Mutating a minibinder against phosphatidylethanolamine-binding protein

The target is phosphatidylethanolamine-binding protein from Pseudomonadota.

Target sequence: MFNITKTAAALILTGLFSNVSFAAEFNLSSPDLQQGQAIAKAQYWNHFGCQGSNIRPQLDWQNAPKKTKSFAVTVYDNDAPTGSGFWHWVVYDIPANTSSIASKSLPLGAVEGNTDMGKAGYFGPCPPEGRKHNYTYKVYALDVEKLDVPKGATSALIGFFIHQHALGTASITVAAGPR

Starting binder sequence: SQEELDAEGEKEAQALIKELIELLKGSDDPAEALKEIMKRTREFFEEQIKKGVSRDLLASIAAFFIMDIGYEFEDEELRREFAKFMFDLQKKLQ

Predicted structure:
Amino acid sequence: MFNITKTAAALILTGLFSNVSFAAEFNLSSPDLQQGQAIAKAQYWNHFGCQGSNIRPQLDWQNAPKKTKSFAVTVYDNDAPTGSGFWHWVVYDIPANTSSIASKSLPLGAVEGNTDMGKAGYFGPCPPEGRKHNYTYKVYALDVEKLDVPKGATSALIGFFIHQHALGTASITVAAGPR
Amino acid sequence: SQEELDAEGEKEAQALIKELIELLKGSDDPAEALKEIMKRTREFFEEQIKKGVSRDLLASIAAFFIMDIGYEFEDEELRREFAKFMFDLQKKLQ
């Protein structure tokens, strides 16, 4: 009686566990970036003594949530002494059938938003001399095809709209400096 | 040329940043130093605009005033005040 009950319970539990499957996680990768490592000097900004070439890293992502209708990508300095970081790149309206951003081009339909550098575009890392900053490259999967961003919106305001529509995120954080 | 004006503007900005950091470090009154830093910074950007330095470049340079000088303010309220001043100035350049 009790031995059969214990055996049946064990088989039921084993059977239940054997039927569980896990979806692959939304992830971001790059041939140019490695989580927790220093970014190459070539990818630093090319002005103000930063001594880089402003080369944008290639970004590749996989396993976006199924309801994804567009993507956004940001580059954010976590260590800027502003009280609210520093936005180096903001891109949105990336089509849902897109899984990468190449170093020298943008997906058709993608929009570059304003950054804390005072204009739209990609501005590579440039921490103050003698300091090391951490920069997060992040992709957002969004539930809308297009963000309704006000004209002239700041990076932070664009980020607010991104957050309202985010289904998931993936990121790589790299260090730049000291320089 | 425009390239020469812009390159000189970058050089002058880097020199001013270093000077303003030394002004702050040498001050017994950081709040009074902040007032002087803001005054000299405003004068610098006004002069560069008059010289014809690129507005896009000046907006980017304003970001480096925040980045480079901001670390030298130990008082968070003074740092925030300086950052607000610089972002307001950057906005006028757009």

Every structure and every effect on binding described here comes from computation, not experiment.

1. We begin with A59K+Y71A, both in the binder's helix 3. Ala59 only grazes the target's Met117 and Gly118, while Tyr71 lies against target Pro81, Pro128 and Arg131 and hydrogen-bonds to His133 and the Asp79 backbone. The variant ranks higher and becomes the baseline. Lys59 now rests on target Gly118, and Ala71 still touches Pro128 and Arg131, bonding to the latter through its own backbone. Lysine's reach may help, but the two effects cannot be separated.

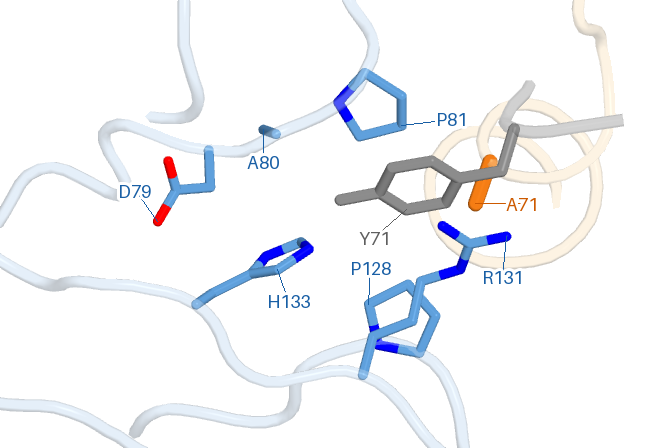
Y71A near target Pro81, Pro128, Arg131 and His133, with the old side chain gray, the new one orange and target residues blue. These views use one predicted model apiece and draw its polar contacts as dashes; only those that persist from model to model count as bonds in the text.

2. Next is L57F+A71E+A83V. Leu57 has no lasting contact, Ala71 touches target Pro128 and Arg131, and Ala83, in helix 4, skims target Thr82. Predicted affinity is much higher, and all three mutations carry forward. Phe57 meets the target's His47, Val83 settles on its Thr82, and Glu71 forms a salt bridge with its Arg131 and a hydrogen bond with its His133. Binder Asp56 also pairs with target Lys119. The larger hydrophobic side chains plausibly close gaps in the interface.

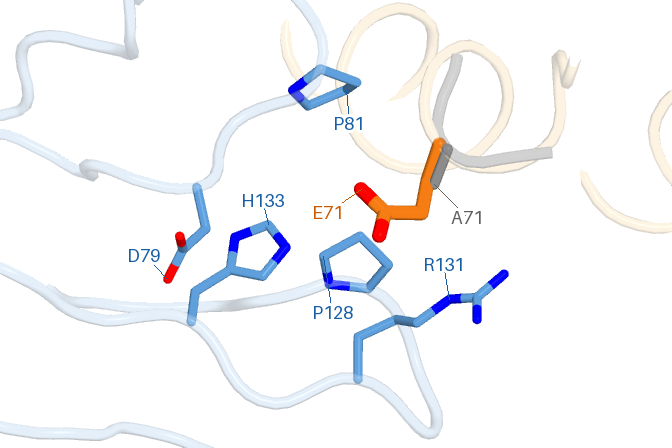
A71E beside target Pro128, Arg131 and His133.

3. D68E+E71Y+Q90Y changes Asp68, which touches target Pro128, the salt-bridging Glu71, and Gln90, which reaches from helix 4 to hydrogen-bond with the target backbone at Asp116 and Met117. It ranks far lower, so the baseline stays. No reliable binding arrangement emerges; losing the glutamine's hydrogen bonds is one possible cause.

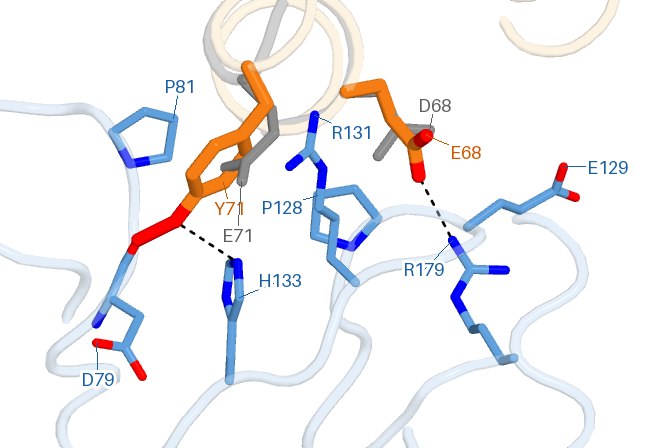
E71Y and D68E near target Pro128, Arg131, His133 and Arg179.

4. F57S+D68W replaces the helix 3 residues that lean on target His47 and Pro128, respectively. The predicted effect is strongly negative. Trp68 spreads over target Phe48, Cys126, Pro128 and Arg179, but Ser57 loses touch with the target, and the salt bridge from binder Asp56 to target Lys119 disappears. Either the missing ring or the added bulk could be responsible: a broad new contact need not improve the whole interface.

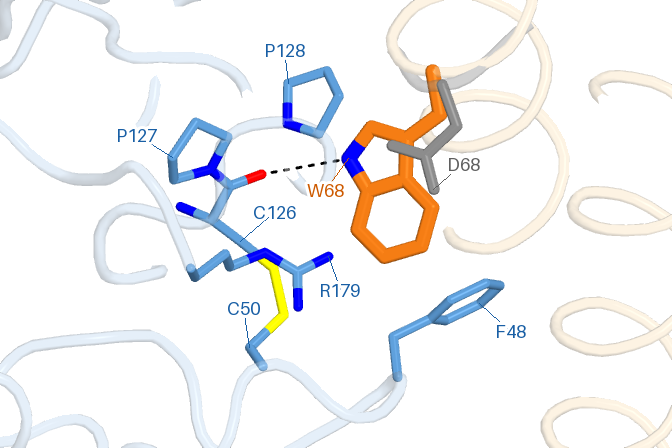
D68W among target Phe48, Cys126, Pro128 and Arg179.

5. In G9A+T41I+M67L, only Met67 has steady partners, the target's Ala80, Pro81, Phe86 and Pro128; Gly9 and Thr41 lie in helices 1 and 2. Predicted affinity is essentially unchanged, and the baseline is kept. Leu67 retains target Ala80 and Phe86 but loses the prolines, suggesting that another sizeable hydrophobic residue can serve this nonpolar patch.

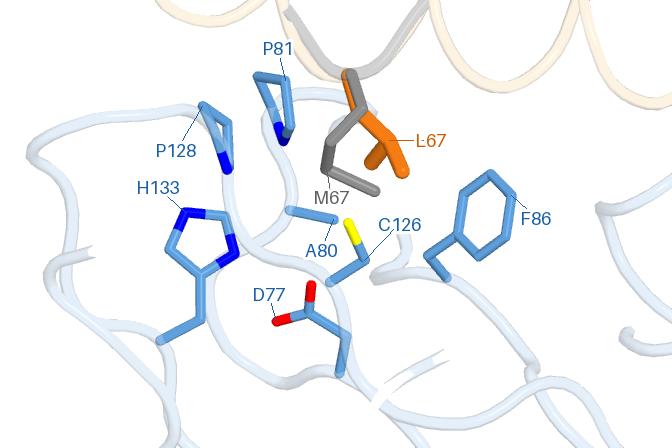
M67L facing target Ala80, Pro81, Phe86 and Pro128.

6. Now consider A63W+F87H. Ala63 sits against the target's Phe86 and Met117, and Phe87, in helix 4, against its Thr82 and Asp116. The pair is predicted to destabilize the complex severely. The binder cannot be placed with confidence, so any explanation is tentative: tryptophan may not fit the space alanine occupies, and histidine offers a smaller, more polar ring than phenylalanine.

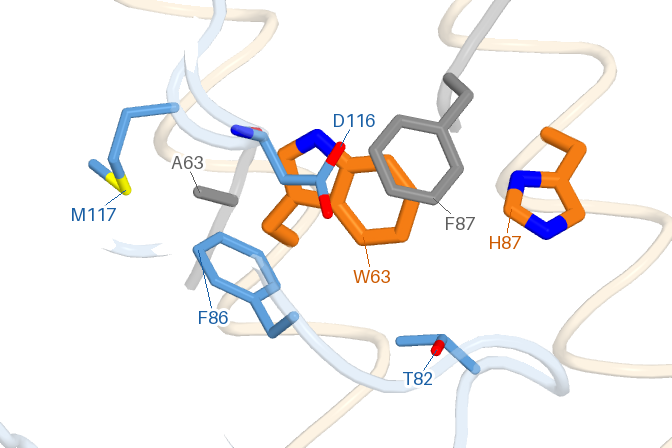
A63W and F87H with target Thr82, Phe86, Asp116 and Met117.

7. This trial combines Q14M+F64A+E71A. Gln14, in helix 1, touches target Phe48; Phe64 covers target Trp45, Phe48, Cys50 and Cys126; Glu71 bonds to target Arg131 and His133. The combination is predicted to boost binding greatly and becomes the baseline. Met14 and Ala64 both contact the target's Phe48, while Ala71 touches its Pro128 and makes a backbone hydrogen bond to its Arg131. Since contacts are mostly lost, they do not explain the gain. Perhaps methionine suits the aromatic ring better, or smaller side chains let helix 3 sit more comfortably.

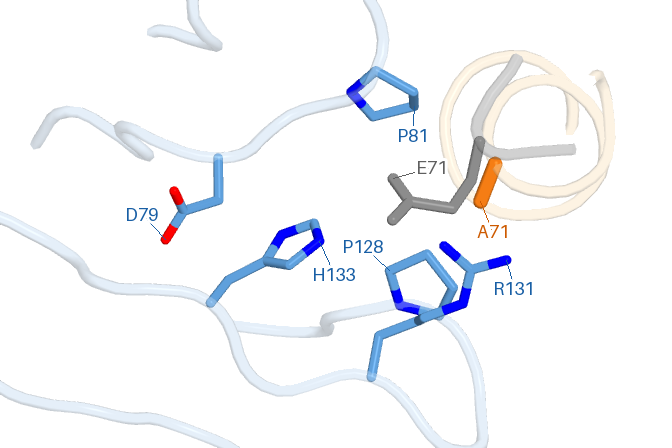
E71A next to target Pro128, Arg131 and His133.

8. K59I+I61T+Q90K alters Ile61, which rests on target Phe48, along with Lys59 and Gln90, which hydrogen-bond to the target backbone from Asp116 to Gly118. Predicted affinity is much lower. Ile59 loses the bond to target Gly118, Lys90 keeps only the one to target Asp116, and Thr61 stays on target Phe48. A looser hold on that backbone, or a polar hydroxyl beside the aromatic ring, could account for the drop.

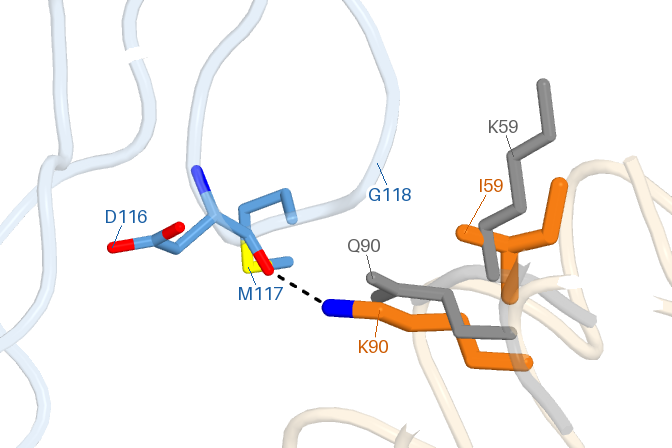
Q90K and K59I along target Asp116, Met117 and Gly118.

9. With A71Q+R79E+Q94H, we change Ala71 beside target Pro128 and Arg131, Arg79 on target Pro81, and the terminal Gln94, which just brushes target Gly118. The variant ranks lower. Gln71 gains a hydrogen bond to target His133, and Glu79 and His94 keep the old contacts, but binder Met67 slips off target Pro81. That slip or the charge reversal at position 79 may contribute.

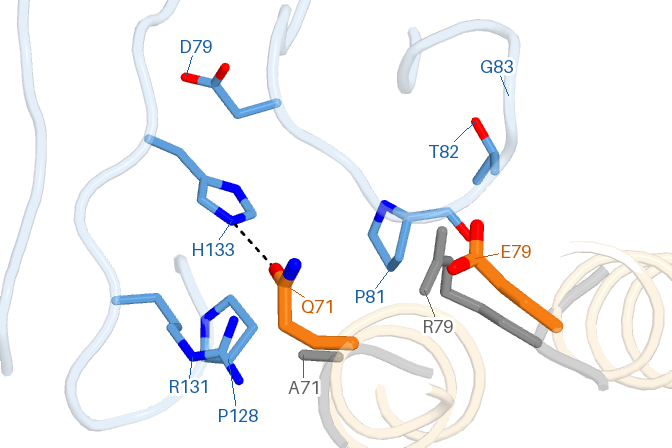
A71Q and R79E around target Pro81, Pro128, Arg131 and His133.

10. E10L+D56E involves two acidic binder residues. Glu10, in helix 1, hydrogen-bonds to target His47 and the Phe48 backbone, and Asp56 forms a salt bridge with target Lys119. These mutations are predicted to diminish binding sharply. Leu10 merely touches the target's Phe48, and Glu56 holds its Lys119 only through a backbone hydrogen bond. The lost polar interactions are the likely cost; keeping a charge does not guarantee keeping a salt bridge when the side chain lengthens.

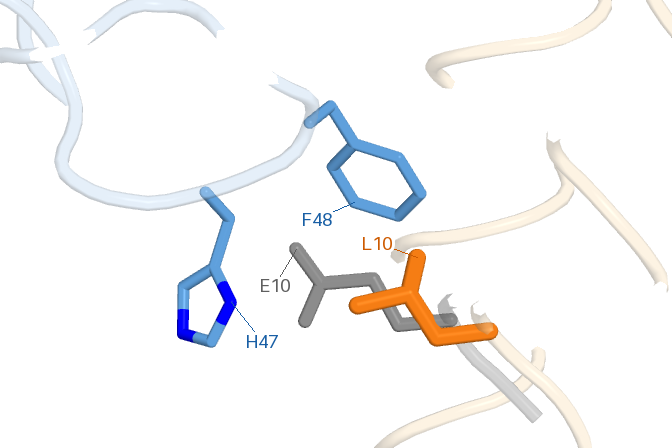
E10L beside target His47 and Phe48.

11. I61W+M67V enlarges the residue on target Phe48 and shortens the one spanning target Ala80, Pro81, Phe86 and Pro128. It ranks far below the baseline. Trp61 still meets the target's Phe48, but Val67 reaches only its Phe86 and Pro128, and the salt bridge to its Lys119 breaks. Valine may be too short, since leucine keeps target Ala80 in trial 5, or tryptophan may push the helix out of place.

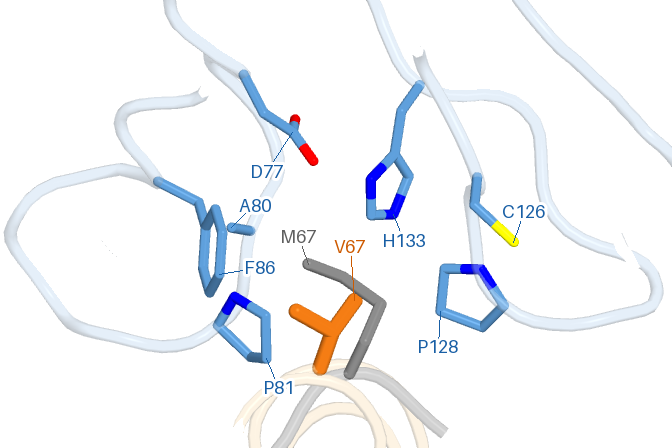
M67V opposite target Ala80, Pro81, Phe86 and Pro128.

12. E10I+A13S+M14Y lies entirely in helix 1. All three original residues touch target Phe48, and Glu10 also bonds to target His47. The predicted effect is negative and large. Ile10 stays against the target's Phe48 without hydrogen bonds, while Ser13 and Tyr14 hardly reach it. The helix appears to lose both its polar anchor and much of its nonpolar fit.

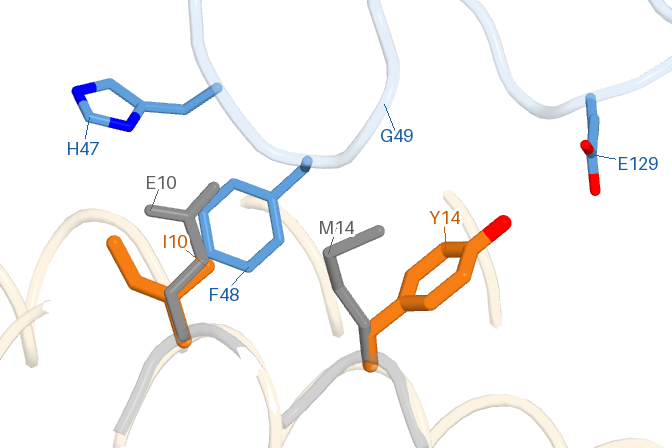
E10I and M14Y near target His47, Phe48 and Glu129.

13. E10A+F57Y+Q94F changes both binder partners of target His47, Glu10 and Phe57, plus Gln94 at the edge of target Gly118. Predicted affinity is far lower, and the modelled complex is too uncertain to show new contacts. Alanine cannot supply glutamate's side-chain hydrogen bonds, an explanation consistent with trials 10 and 12, although position 10 never changes alone.

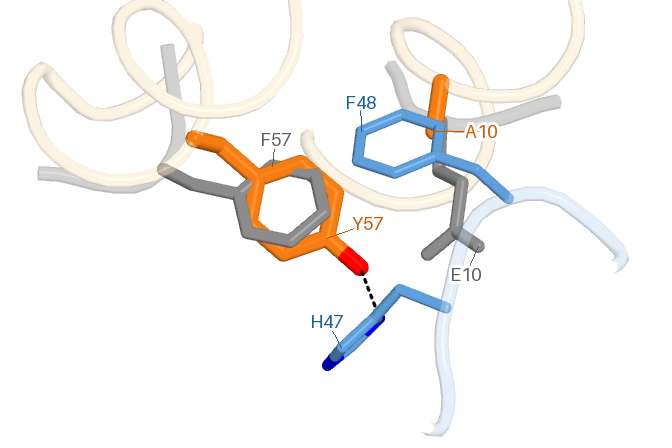
E10A and F57Y with target His47 and Phe48.

14. We turn to Q2E+I61M+A71Y. Gln2 has no regular partner, Ile61 touches target Phe48, and Ala71 meets target Pro128 and Arg131. The predicted effect is about neutral, and the baseline stands. Met61 keeps the contact with the target's Phe48, and Tyr71 hydrogen-bonds to its backbone at Asp79 and Ala80, but binder Glu72 loses a salt bridge to target Arg131. Gains and losses may cancel, and tyrosine seems acceptable at position 71 in this setting.

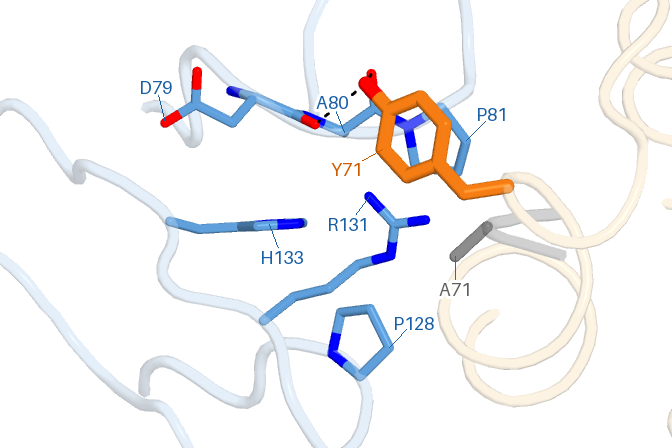
A71Y among target Asp79, Ala80, Pro81 and Arg131.

15. E10D+D68N shortens the glutamate bonded to target His47 and Phe48 and neutralizes Asp68, which in this baseline forms a salt bridge with target Arg179. The pair is predicted to destabilize the complex. Asp10 keeps the bond to the target's Phe48 backbone but misses its His47, and Asn68 only grazes its Arg179. Both reach at position 10 and charge at position 68 may matter.

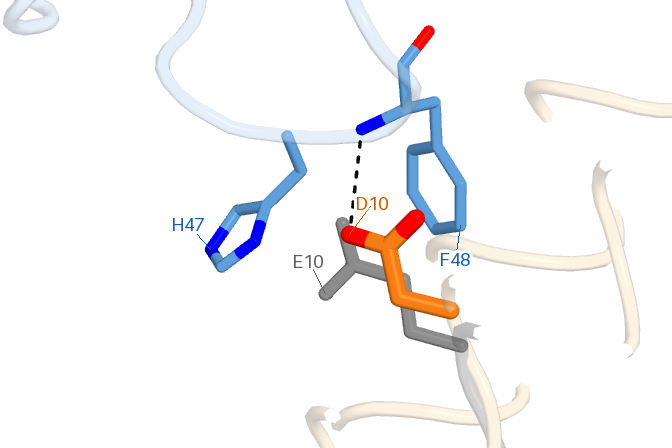
E10D next to target His47 and Phe48.

16. K59M+I61V replaces the lysine bonded to the backbone of target Gly118 and the isoleucine on target Phe48. The variant ranks about level with the baseline and is not adopted. Met59 gives up the hydrogen bond but lies along target Gly118 and Lys119, while Val61 still touches target Phe48. Binder Gln94 picks up a bond to the Gly118 backbone, which may compensate.

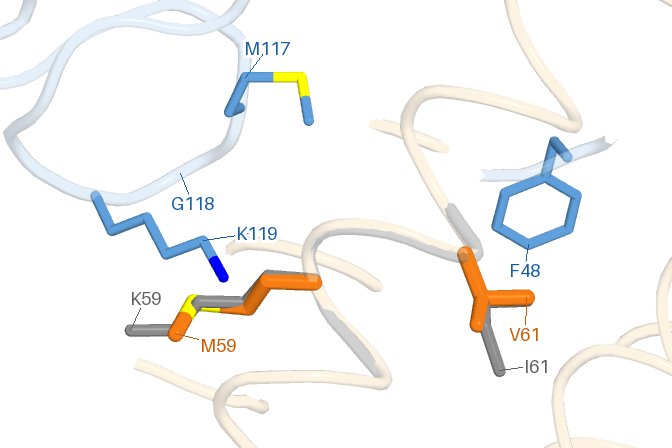
K59M and I61V with target Phe48, Gly118 and Lys119.

17. In A71E+R79E+F87H, Ala71 starts beside target Pro128 and Arg131, Arg79 on target Pro81, and Phe87 on target Thr82 and Asp116. The set is predicted to diminish binding greatly. Glu71 regains its bonds to target Arg131 and His133, and Glu79 stays on target Pro81, but His87 holds no steady contact. Losing the phenylalanine is a plausible cause, as in trial 6, though R79E also appears in the lower-ranking trial 9.

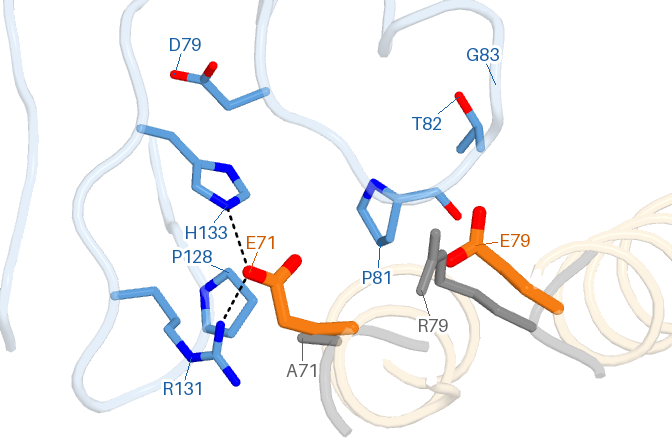
A71E and R79E near target Pro81, Pro128, Arg131 and His133.

18. F57V+K59N+D68W changes the helix 3 residues that engage target His47, Gly118 and Arg179, respectively. It ranks much lower. Val57 falls short of the target, Asn59 touches its Gly118 without a hydrogen bond, and Trp68 trades the salt bridge for broad contact around its Phe48, Cys126 and Pro128. As in trial 4, a smaller residue 57 accompanies a bulky residue 68, so either may be at fault.

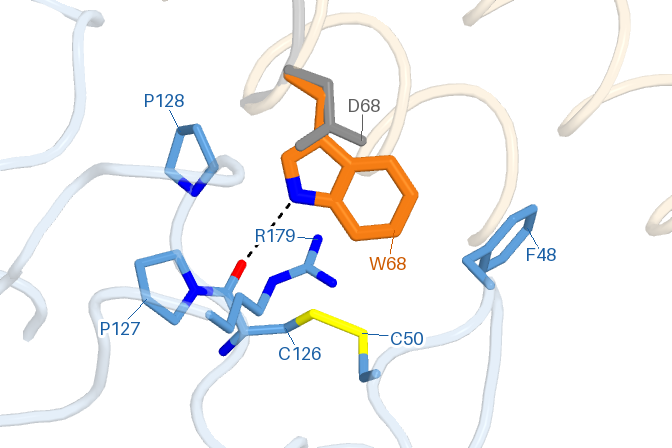
D68W against target Phe48, Cys50, Cys126, Pro128 and Arg179.

The best design overall is the baseline set in trial 7, which ranks far higher than the start and has a confidently predicted interface. It carries Q14M+L57F+A59K+F64A+Y71A+A83V.

Final binder sequence: SQEELDAEGEKEAMALIKELIELLKGSDDPAEALKEIMKRTREFFEEQIKKGVSRDFLKSIAAAFIMDIGAEFEDEELRREFVKFMFDLQKKLQ

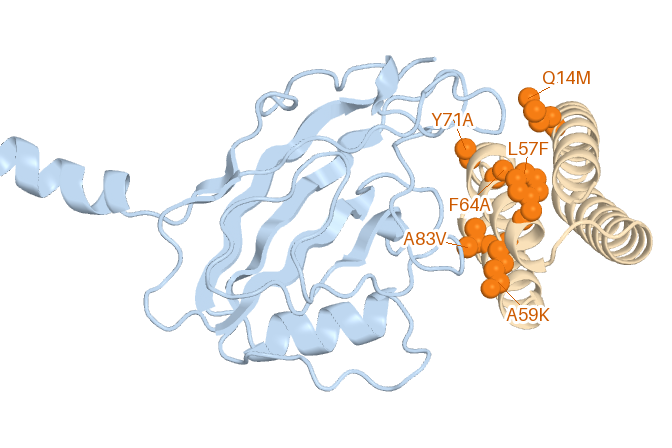
The whole final complex, with the target pale blue, the binder pale orange and side chains that differ from the start as orange spheres.

What does this target want? Because the mutations come in groups, each preference is an inference. Around the target's His47 and Phe48, the predictions favor glutamate at binder position 10, long enough to hydrogen-bond to both, with Phe57 against the histidine and nonpolar Ala13, Met14, Ile61 and Ala64 around the phenylalanine. Position 61 also appears to accept valine or methionine.

Along the target loop from Asp116 to Lys119, they favor binder Asp56 for a salt bridge, Gln90 for hydrogen bonds to the backbone, and a long, unbranched lysine or methionine at 59. Over the target's Ala80 to Thr82, Phe86 and Pro128, they favor a hydrophobic binder surface: small Ala63, methionine or leucine at 67, Val83 and Phe87. Binder Asp68 and Glu72 complement target Arg179 and Arg131, while position 71 can be alanine or tyrosine and needs no salt bridge of its own.

The predictions disfavor variants that replace binder Glu10 or Gln90, shrink Phe57, put histidine at 87, reverse the charge at 79, or introduce tryptophan at 61, 63 or 68. Overall, they favor well-placed polar anchors and close-fitting nonpolar side chains over sheer bulk.